# Mutating a minibinder against a Thermaceae TPM domain-containing protein

The target is a TPM domain-containing protein from Thermaceae: MLRPRLTVALLMGLSVALSASMDDPLSGRASPVHQEAPTLSEAEVTRLIATARSEVLLEMSVFDDRAIAEGYRVAVAERGAKGYILTRADTAEIGASYLPWASILSGTGARLLAYTRGDYVVVDRRVAVIREQRMGLPVYRLEENPKRVAALVRQFVEAYRVARPYSVEGLVRRAAQKYLR

The starting design is a 72-residue minibinder: MMEEKIKKLEEYMNELLEYQKLIKEAHKRGDKEGAQKLKKEFVGVLKSAFAHAFGNDELEEIFRKFYEEHIG

Modelled complex:
């Protein structure tokens, strides 16, 4: 065995990864320095996402990350990229969530899942930011390996196809009903 | 100017409140077509308000409080 196996399933907490893809072992390969995936600051995350030319794929269990949200806003609202969002249904409208903010932007498609498989953003199907927790703090890793980015794209597309749409009409109905009480 | 941006956000928030009132009144009188047209206009103003506030910490906080109290 030349190296331990890595798997996106560690990021999702599930080991039910597709067997047709790469091996599914947990990420635990310890190269001591940036050899696995360099880390990004919050500012670097925002800038990377903001560089999107055509699309942003965003999956998060709770979309409460301002650095990711600001990069998303610039890419979609200011630069015309298409945005696609997956998040958990039970976190979609908590006060900290950016889902309502993002879902109103022209060019955003938002859908809901009962559970998510990871916290990540894919930019133009070429690079990704993977958000992890380390000692209770967020860590952002840059993923540039084309095979791993492609695996995230397939995972996103598969989940998006079966996810339930997040409805702007629901926002209107709730707003209209609030004064009836 | 930040002051101008806050004033513009307040204008959007006032428009949203007015639309909510008009939609409620249209429903009360049974005017389903009128209510639907007003809902579309409300969504348009709501999108403009989000787009105006999004990306500015102070404006986001102001609108988040308004949204939670009146819309969400």
């Amino acid at each position: 065995m030349l190296r331990p196996r890595l798997t996106v399933a560690l990021l999702m907490g599930l080991s039910v990864a597709l067997s047709a893809s790469m091996d599914d072992p947990l990420s635990g390969r310890a190269s001591p320095v940036h050899q696995e995936a360099p880390t990004l600051s919050e500012a670097e995350v925002t800038r990377l996402i903001a560089t999107a030319r055509s699309e942003v794929l965003l999956e998060m269990s709770v979309f409460d990350d301002r650095a990711i949200a600001e990069g998303y806003r610039v890419a979609v609202a200011e630069r015309g990229a298409k945005g696609y969002i997956l998040t958990r249904a039970d976190t979609a409208e908590i006060g900290a969530s950016y889902l309502p903010w993002a879902s109103i932007l022209s060019g955003t498609g938002a859908r809901l899942l009962a559970y998510t498989r990871g916290d990540y953003v894919v930019v133009d199907r070429r690079v990704a930011v993977i958000r992890e927790q380390r000692m209770g703090l967020p860590v952002y890793r840059l993923e540039e390996n084309p095979k791993r980015v492609a695996a995230l794209v397939r995972q996103f597309v598969e989940a998006y196809r079966v996810a339930r749409p997040y409805s702007v009409e629901g926002l209107v109905r709730r707003a209209a009903q609030k004064y009836l009480r | 100017m930040m002051e101008e941006k806050i004033k513009k956000l307040e204008e959007y928030m006032n428009e949203l409140l007015e639309y909510q009132k008009l939609i409620k009144e249209a429903h009360k009188r049974g005017d389903k077509e009128g209510a639907q047209k007003l809902k579309k206009e409300f969504v348009g103003v709501l999108k403009s308000a989000f787009a105006h506030a999004f990306g500015n910490d102070e404006l986001e906080e102001i609108f988040r409080k308004f949204y939670e109290e009146h819309i969400g």

None of these binders has been made or assayed, and all structures and effects on binding are computed predictions.

Design 1. The double mutation Q36->E/K39->L, in the binder's second helix, scores above the starting design. Binder Q36 has no steady partner, whereas E36 forms a salt bridge with target R173, despite lying near the like charge of target E169. Binder K39 rests against target V172, and L39 moves onto R173. Trading a positive charge for a negative one near an arginine plausibly helps, though neither mutation can be credited alone. Both carry forward, and this design becomes the parent.

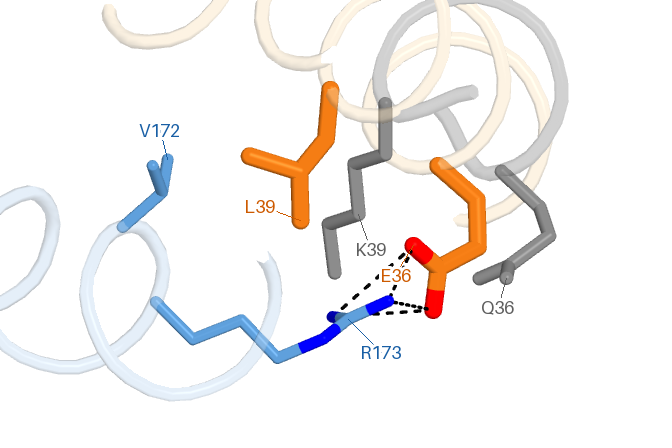
Q36->E/K39->L beside target V172 and R173, with old side chains in gray, new ones in orange and target residues in blue. Each close-up shows one of several predicted models, with close polar atoms joined by dashes; the text goes by what most predictions agree on, which may be fewer bonds.

Design 2. R64->S, in the third helix, is far inferior to the parent by the score. Binder R64 lies against target G95 and hydrogen-bonds to its backbone; with serine, the binder cannot be placed reliably. Serine can also donate a hydrogen bond, but it is probably too short to reach this target loop.

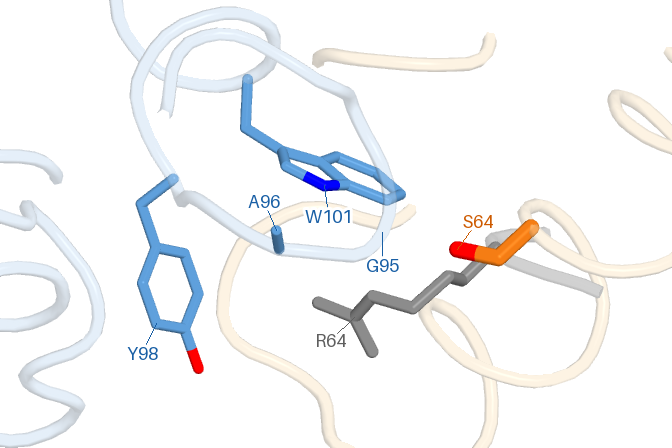
R64->S with target G95, A96, Y98 and W101.

Design 3. With K47->Y/F54->E, the binder scores far below the parent. Binder K47, in the second helix, ordinarily touches target I104, while F54, in the following loop, nestles among target R73, Y98, W101 and L105. The variant has no dependable predicted complex. A carboxylate is likely a poor fit for that largely nonpolar pocket, but either mutation could be responsible.

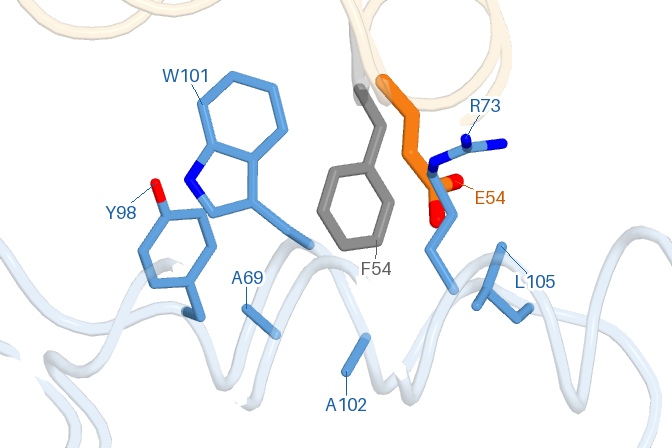
F54->E overlaid on the parent's pose, among target R73, Y98, W101 and L105.

Design 4. K47->L on its own scores far below the parent. The binder's lysine contacts target I104, and leucine might seem a natural partner for isoleucine, yet the binding mode becomes uncertain. The old contact does not explain this, although lysine's reach or charge may matter.

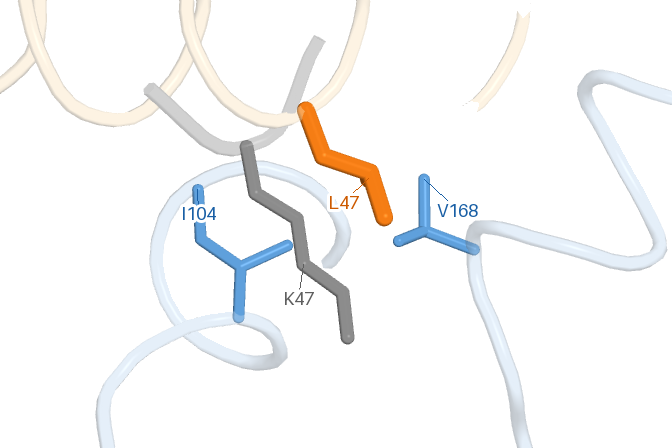
K47->L next to target I104 and V168.

Design 5. By the score, F54->Q is greatly inferior to the parent. It removes the binder's ring from among target R73, Y98, W101 and L105, and no convincing placement remains. Because glutamine is neutral, the result suggests that losing the aromatic surface is damaging even when no charge is introduced.

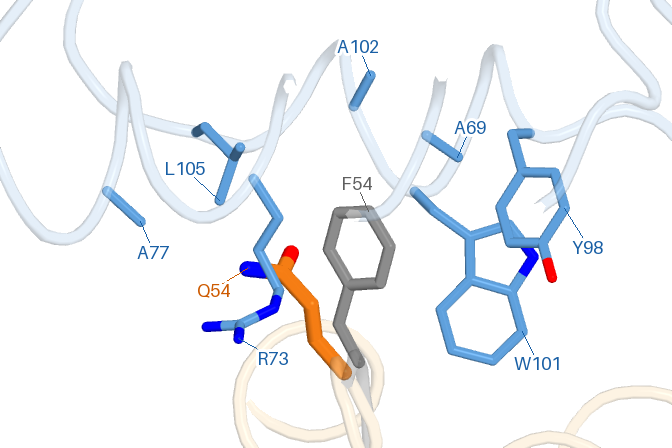
F54->Q overlaid on the parent's pose, with target A69, R73, Y98, W101 and L105.

Design 6. The pair G55->N/E60->D scores far below the parent. Binder G55, in the loop, only grazes target E70 and R73. Binder E60, in the third helix, makes a salt bridge to target R66, a hydrogen bond to Y98 and a contact with W101. The variant's position on the target is unresolved. Aspartate may be too short to serve all these partners, or the loop may need glycine's flexibility.

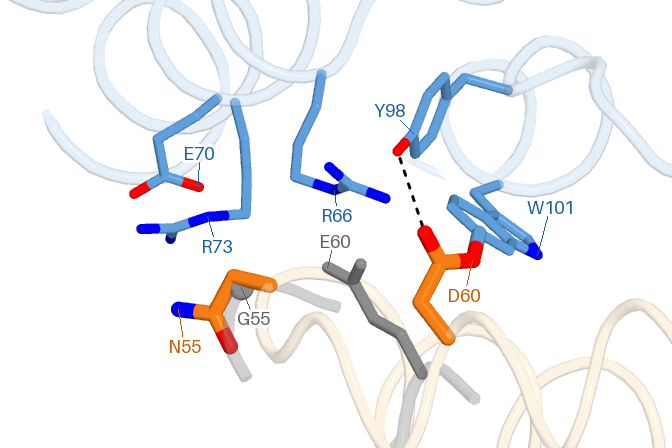
G55->N/E60->D with target R66, E70, R73, Y98 and W101.

Design 7. D57->E, at the start of the third helix, is far superior by the score. Binder D57 forms a salt bridge with target R66, whereas E57 packs against that arginine, and binder E60 gains packing with target Y98. The extra methylene may let this region settle more comfortably while keeping its charge, though such modest contact changes do not fully explain so large a gain. E57 joins the parent.

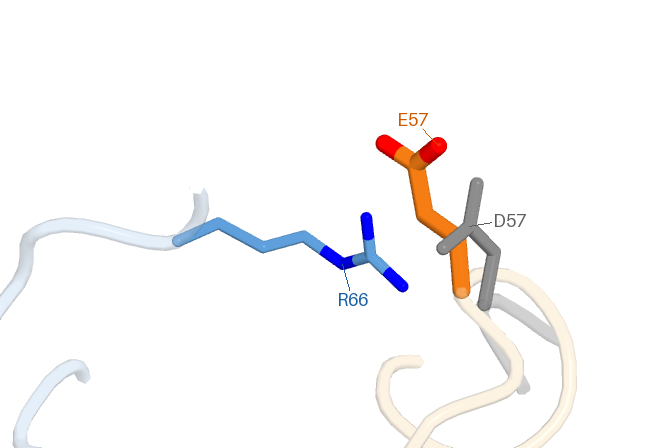
D57->E beside target R66.

Design 8. The mutation F54->L leaves the design scoring far below the new parent. Binder F54 touches target A69, R73, Y98, W101 and L105, while the leucine version yields no trustworthy complex. Hydrophobicity alone therefore seems insufficient: a branched side chain lacks the flat face that a ring offers to aromatic and arginine neighbors.

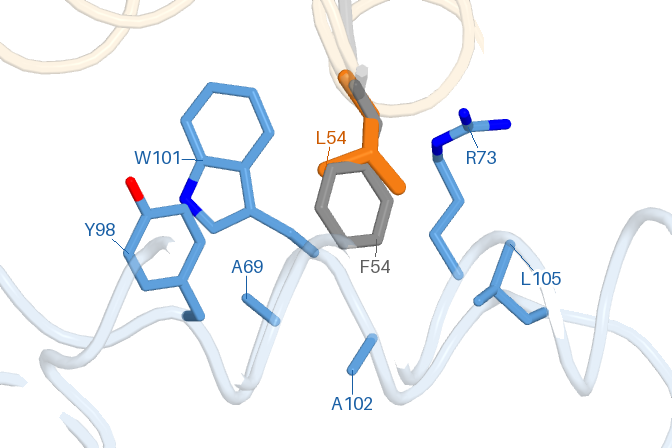
F54->L among target A69, R73, Y98, W101 and L105.

Design 9. At the binder's C-terminus, G72->I scores far above the parent. Glycine makes no lasting contact, but isoleucine lies against target I94 and L171. Elsewhere, binder L39 picks up target V172 and binder Y67 picks up target G95. The new side chain probably covers a hydrophobic patch and steadies the end of the third helix. The parent now carries I72.

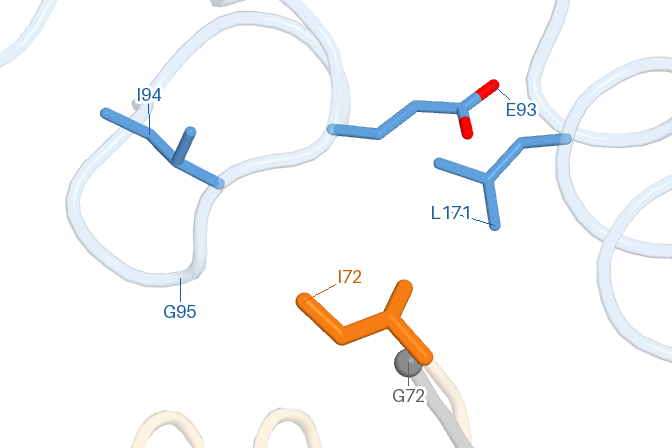
G72->I with target E93, I94, G95 and L171.

Design 10. F50->Q, in the second helix, is inferior to the parent by the score. Binder F50 spans target P100, W101 and I104, and glutamine keeps only the first two. Binder K47 also loses target V168, and binder I72 loses target L171. A smaller, polar side chain appears to cover this nonpolar surface less completely.

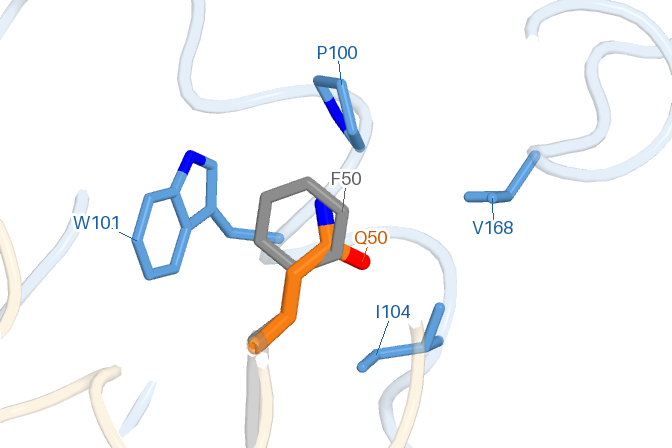
F50->Q against target P100, W101, I104 and V168.

Design 11. Introducing two lysines, G55->K/Y67->K, gives a design that scores far below the parent. Binder G55 sits at the fringe of target R66, E70 and R73, and binder Y67 leans on target G95 and L171. No reliable arrangement emerges for the variant. Repulsion from the arginines and loss of the tyrosine's packing are both plausible causes, and this design cannot separate them.

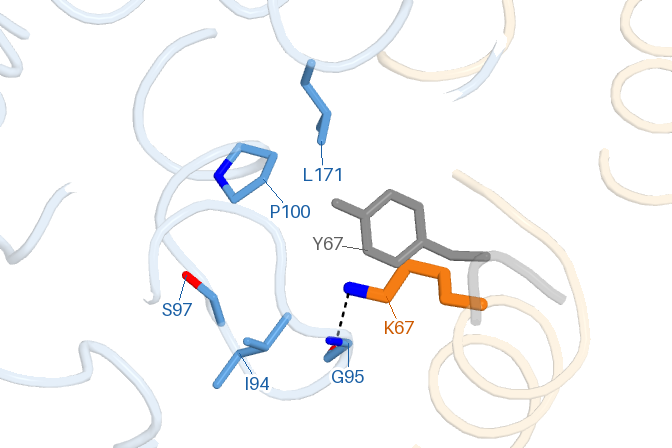
Y67->K near target I94, G95, S97, P100 and L171.

Design 12. V43->A scores about level with the parent. In the binder's second helix, alanine reaches target E169 and V172 just as valine does. Binder K47 gains a salt bridge to target E169, and binder E36 is no longer close to that like charge, but binder I72 loses target L171. These shifts may offset each other, and the parent keeps V43.

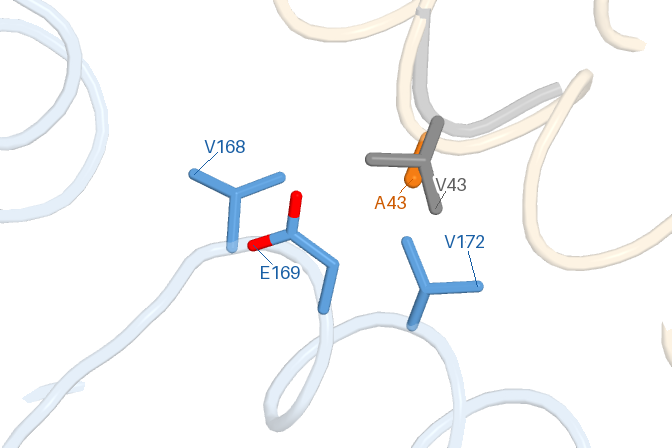
V43->A beside target V168, E169 and V172.

Design 13. The combination F50->L/Y67->Q scores below the parent. Binder L50 retains the phenylalanine's partners, target P100, W101 and I104. Binder Q67 gives up the tyrosine's contacts with target G95 and L171 and merely brushes W101. Binder R64 rearranges too, exchanging its packing with target G95 and hydrogen bond to Y98 for contacts with A96, W101 and the S97 backbone. Reduced aromatic surface may be the cost, but each mutation's share is unknown.

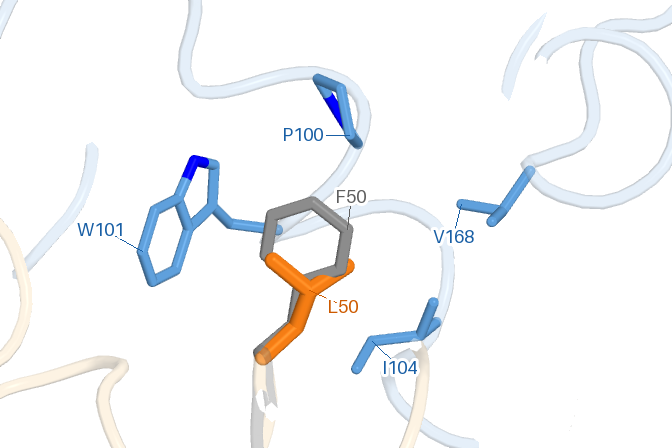
F50->L with target P100, W101, I104 and V168.

Design 14. Enlarging two binder rings through F50->Y/F54->W is far inferior by the score. Y50 still meets target P100, W101 and I104, and W54 keeps the phenylalanine's neighbors while adding target A102. The losses lie elsewhere: binder I23 leaves target L180, binder L46 leaves target V168, and binder R64 drops its hydrogen bond to target Y98. Extra bulk at one or both positions may nudge the whole binder out of place.

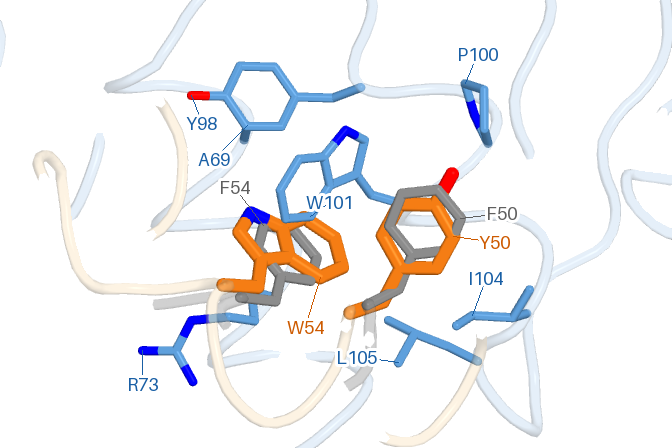
F50->Y/F54->W among target R73, Y98, P100, W101, I104 and L105.

Design 15. With F54->H, the design scores below the parent. The binder's histidine holds on to target R73, W101 and L105 but loses A69 and Y98, and binder E60 no longer hydrogen-bonds to target Y98. Unlike glutamine or leucine, histidine preserves a defined complex. A flat ring thus seems valuable here, though this smaller, more polar one only partly replaces phenylalanine.

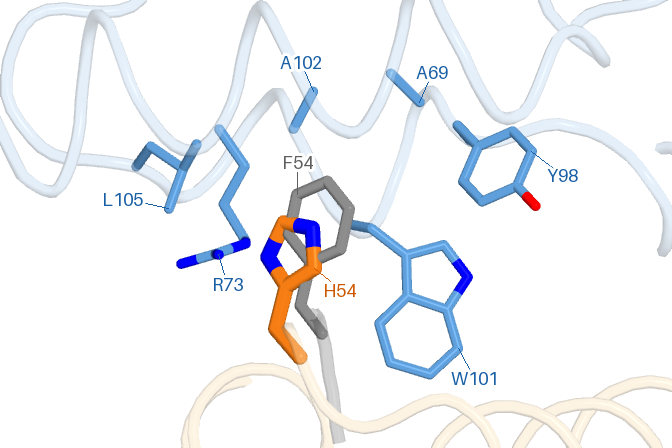
F54->H with target A69, R73, Y98, W101 and L105.

Design 16. A51->G/N56->M scores far below the parent. Binder A51 only skims target I104, as binder N56 does target R66, yet the variant cannot be positioned with any certainty. Such marginal contacts do not account for the drop. Glycine might destabilize the second helix, or the loop might depend on asparagine for its shape.

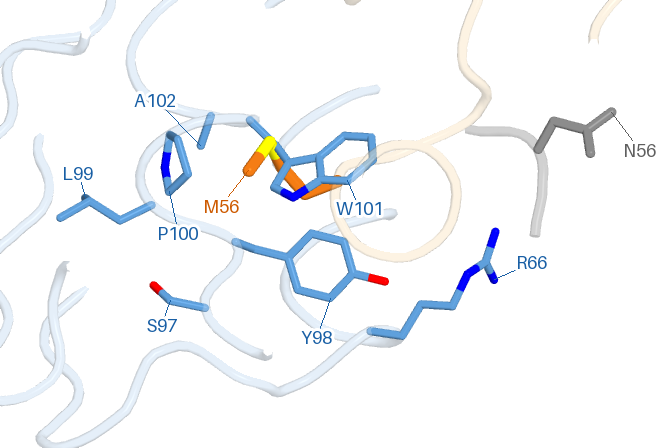
N56->M overlaid on the parent's pose, with target R66 and S97 through A102.

Design 17. By the score, F42->D is roughly equal to the parent. Both side chains touch target V172 from the binder's second helix. Binder Y67 gains packing and a backbone hydrogen bond with target E93, and binder I71 replaces I72 against target L171, while binder I23 and L46 lose target L180 and V168, respectively. Tolerance of so different a residue suggests a peripheral position. The parent retains F42.

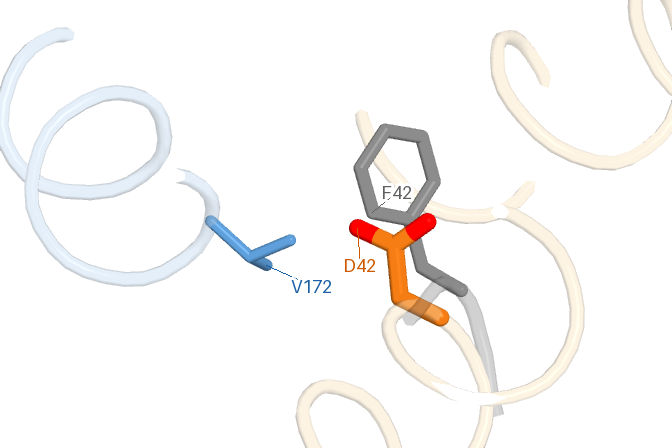
F42->D beside target V172.

Design 18. I72->E is greatly inferior to the parent by the score. Where the binder's isoleucine sits on target I94 and L171, glutamate makes only glancing contact with target E93, I94, G95 and K178. Binder I23, K47 and Y67 also lose target L180, V168 and G95, respectively. Together with the glycine comparison, this suggests that the terminal position benefits from nonpolar bulk, which a charged side chain cannot supply.

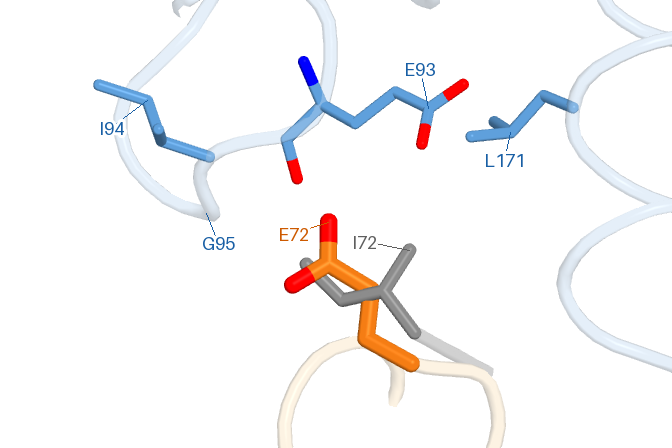
I72->E with target E93, I94, G95 and L171.

The best design overall is design 9, which carries Q36->E/K39->L/D57->E/G72->I. It scores far above the starting design, and its interface is predicted with confidence.

Its sequence is: MMEEKIKKLEEYMNELLEYQKLIKEAHKRGDKEGAEKLLKEFVGVLKSAFAHAFGNEELEEIFRKFYEEHII

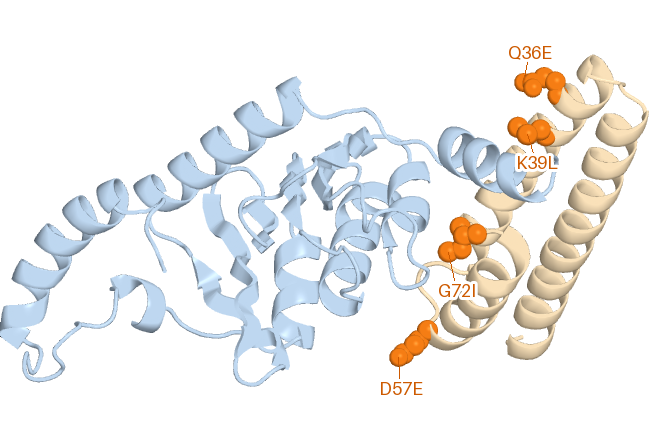
The whole final complex, with the target in pale blue, the binder in pale orange and side chains that differ from the start as orange spheres.

Against this target, the predictions favor an aromatic center around target W101. Binder position 54 does best with phenylalanine, set among target A69, R73, Y98, W101 and L105; histidine scores below it, and leucine and glutamine far below. Phenylalanine is also preferred at binder position 50, over target P100, W101 and I104. Toward the C-terminus, the favored binder places a hydrophobic isoleucine at 72 against target I94 and L171 and keeps tyrosine at 67, although that tyrosine is changed only in double mutants.

Around this center, the predictions favor long charged side chains on the binder: glutamate at 57 beside target R66, arginine at 64 reaching the backbone of target G95, and lysine at 47 along target I104 and V168. Binder E60 appears worth keeping, and binder E36 with L39 suits the surroundings of target R173, with the evidence in both cases coming from paired mutations. Binder positions 42 and 43 tolerate the substitutions tried.

For predicted binding, the changes to avoid are removing either central ring, enlarging both together, shortening the binder's R64, replacing its K47 with leucine and putting an acid at position 72. Binder loop residues G55 and N56 also call for caution, since the double mutants that alter them score far below their parents even though these residues scarcely contact the target.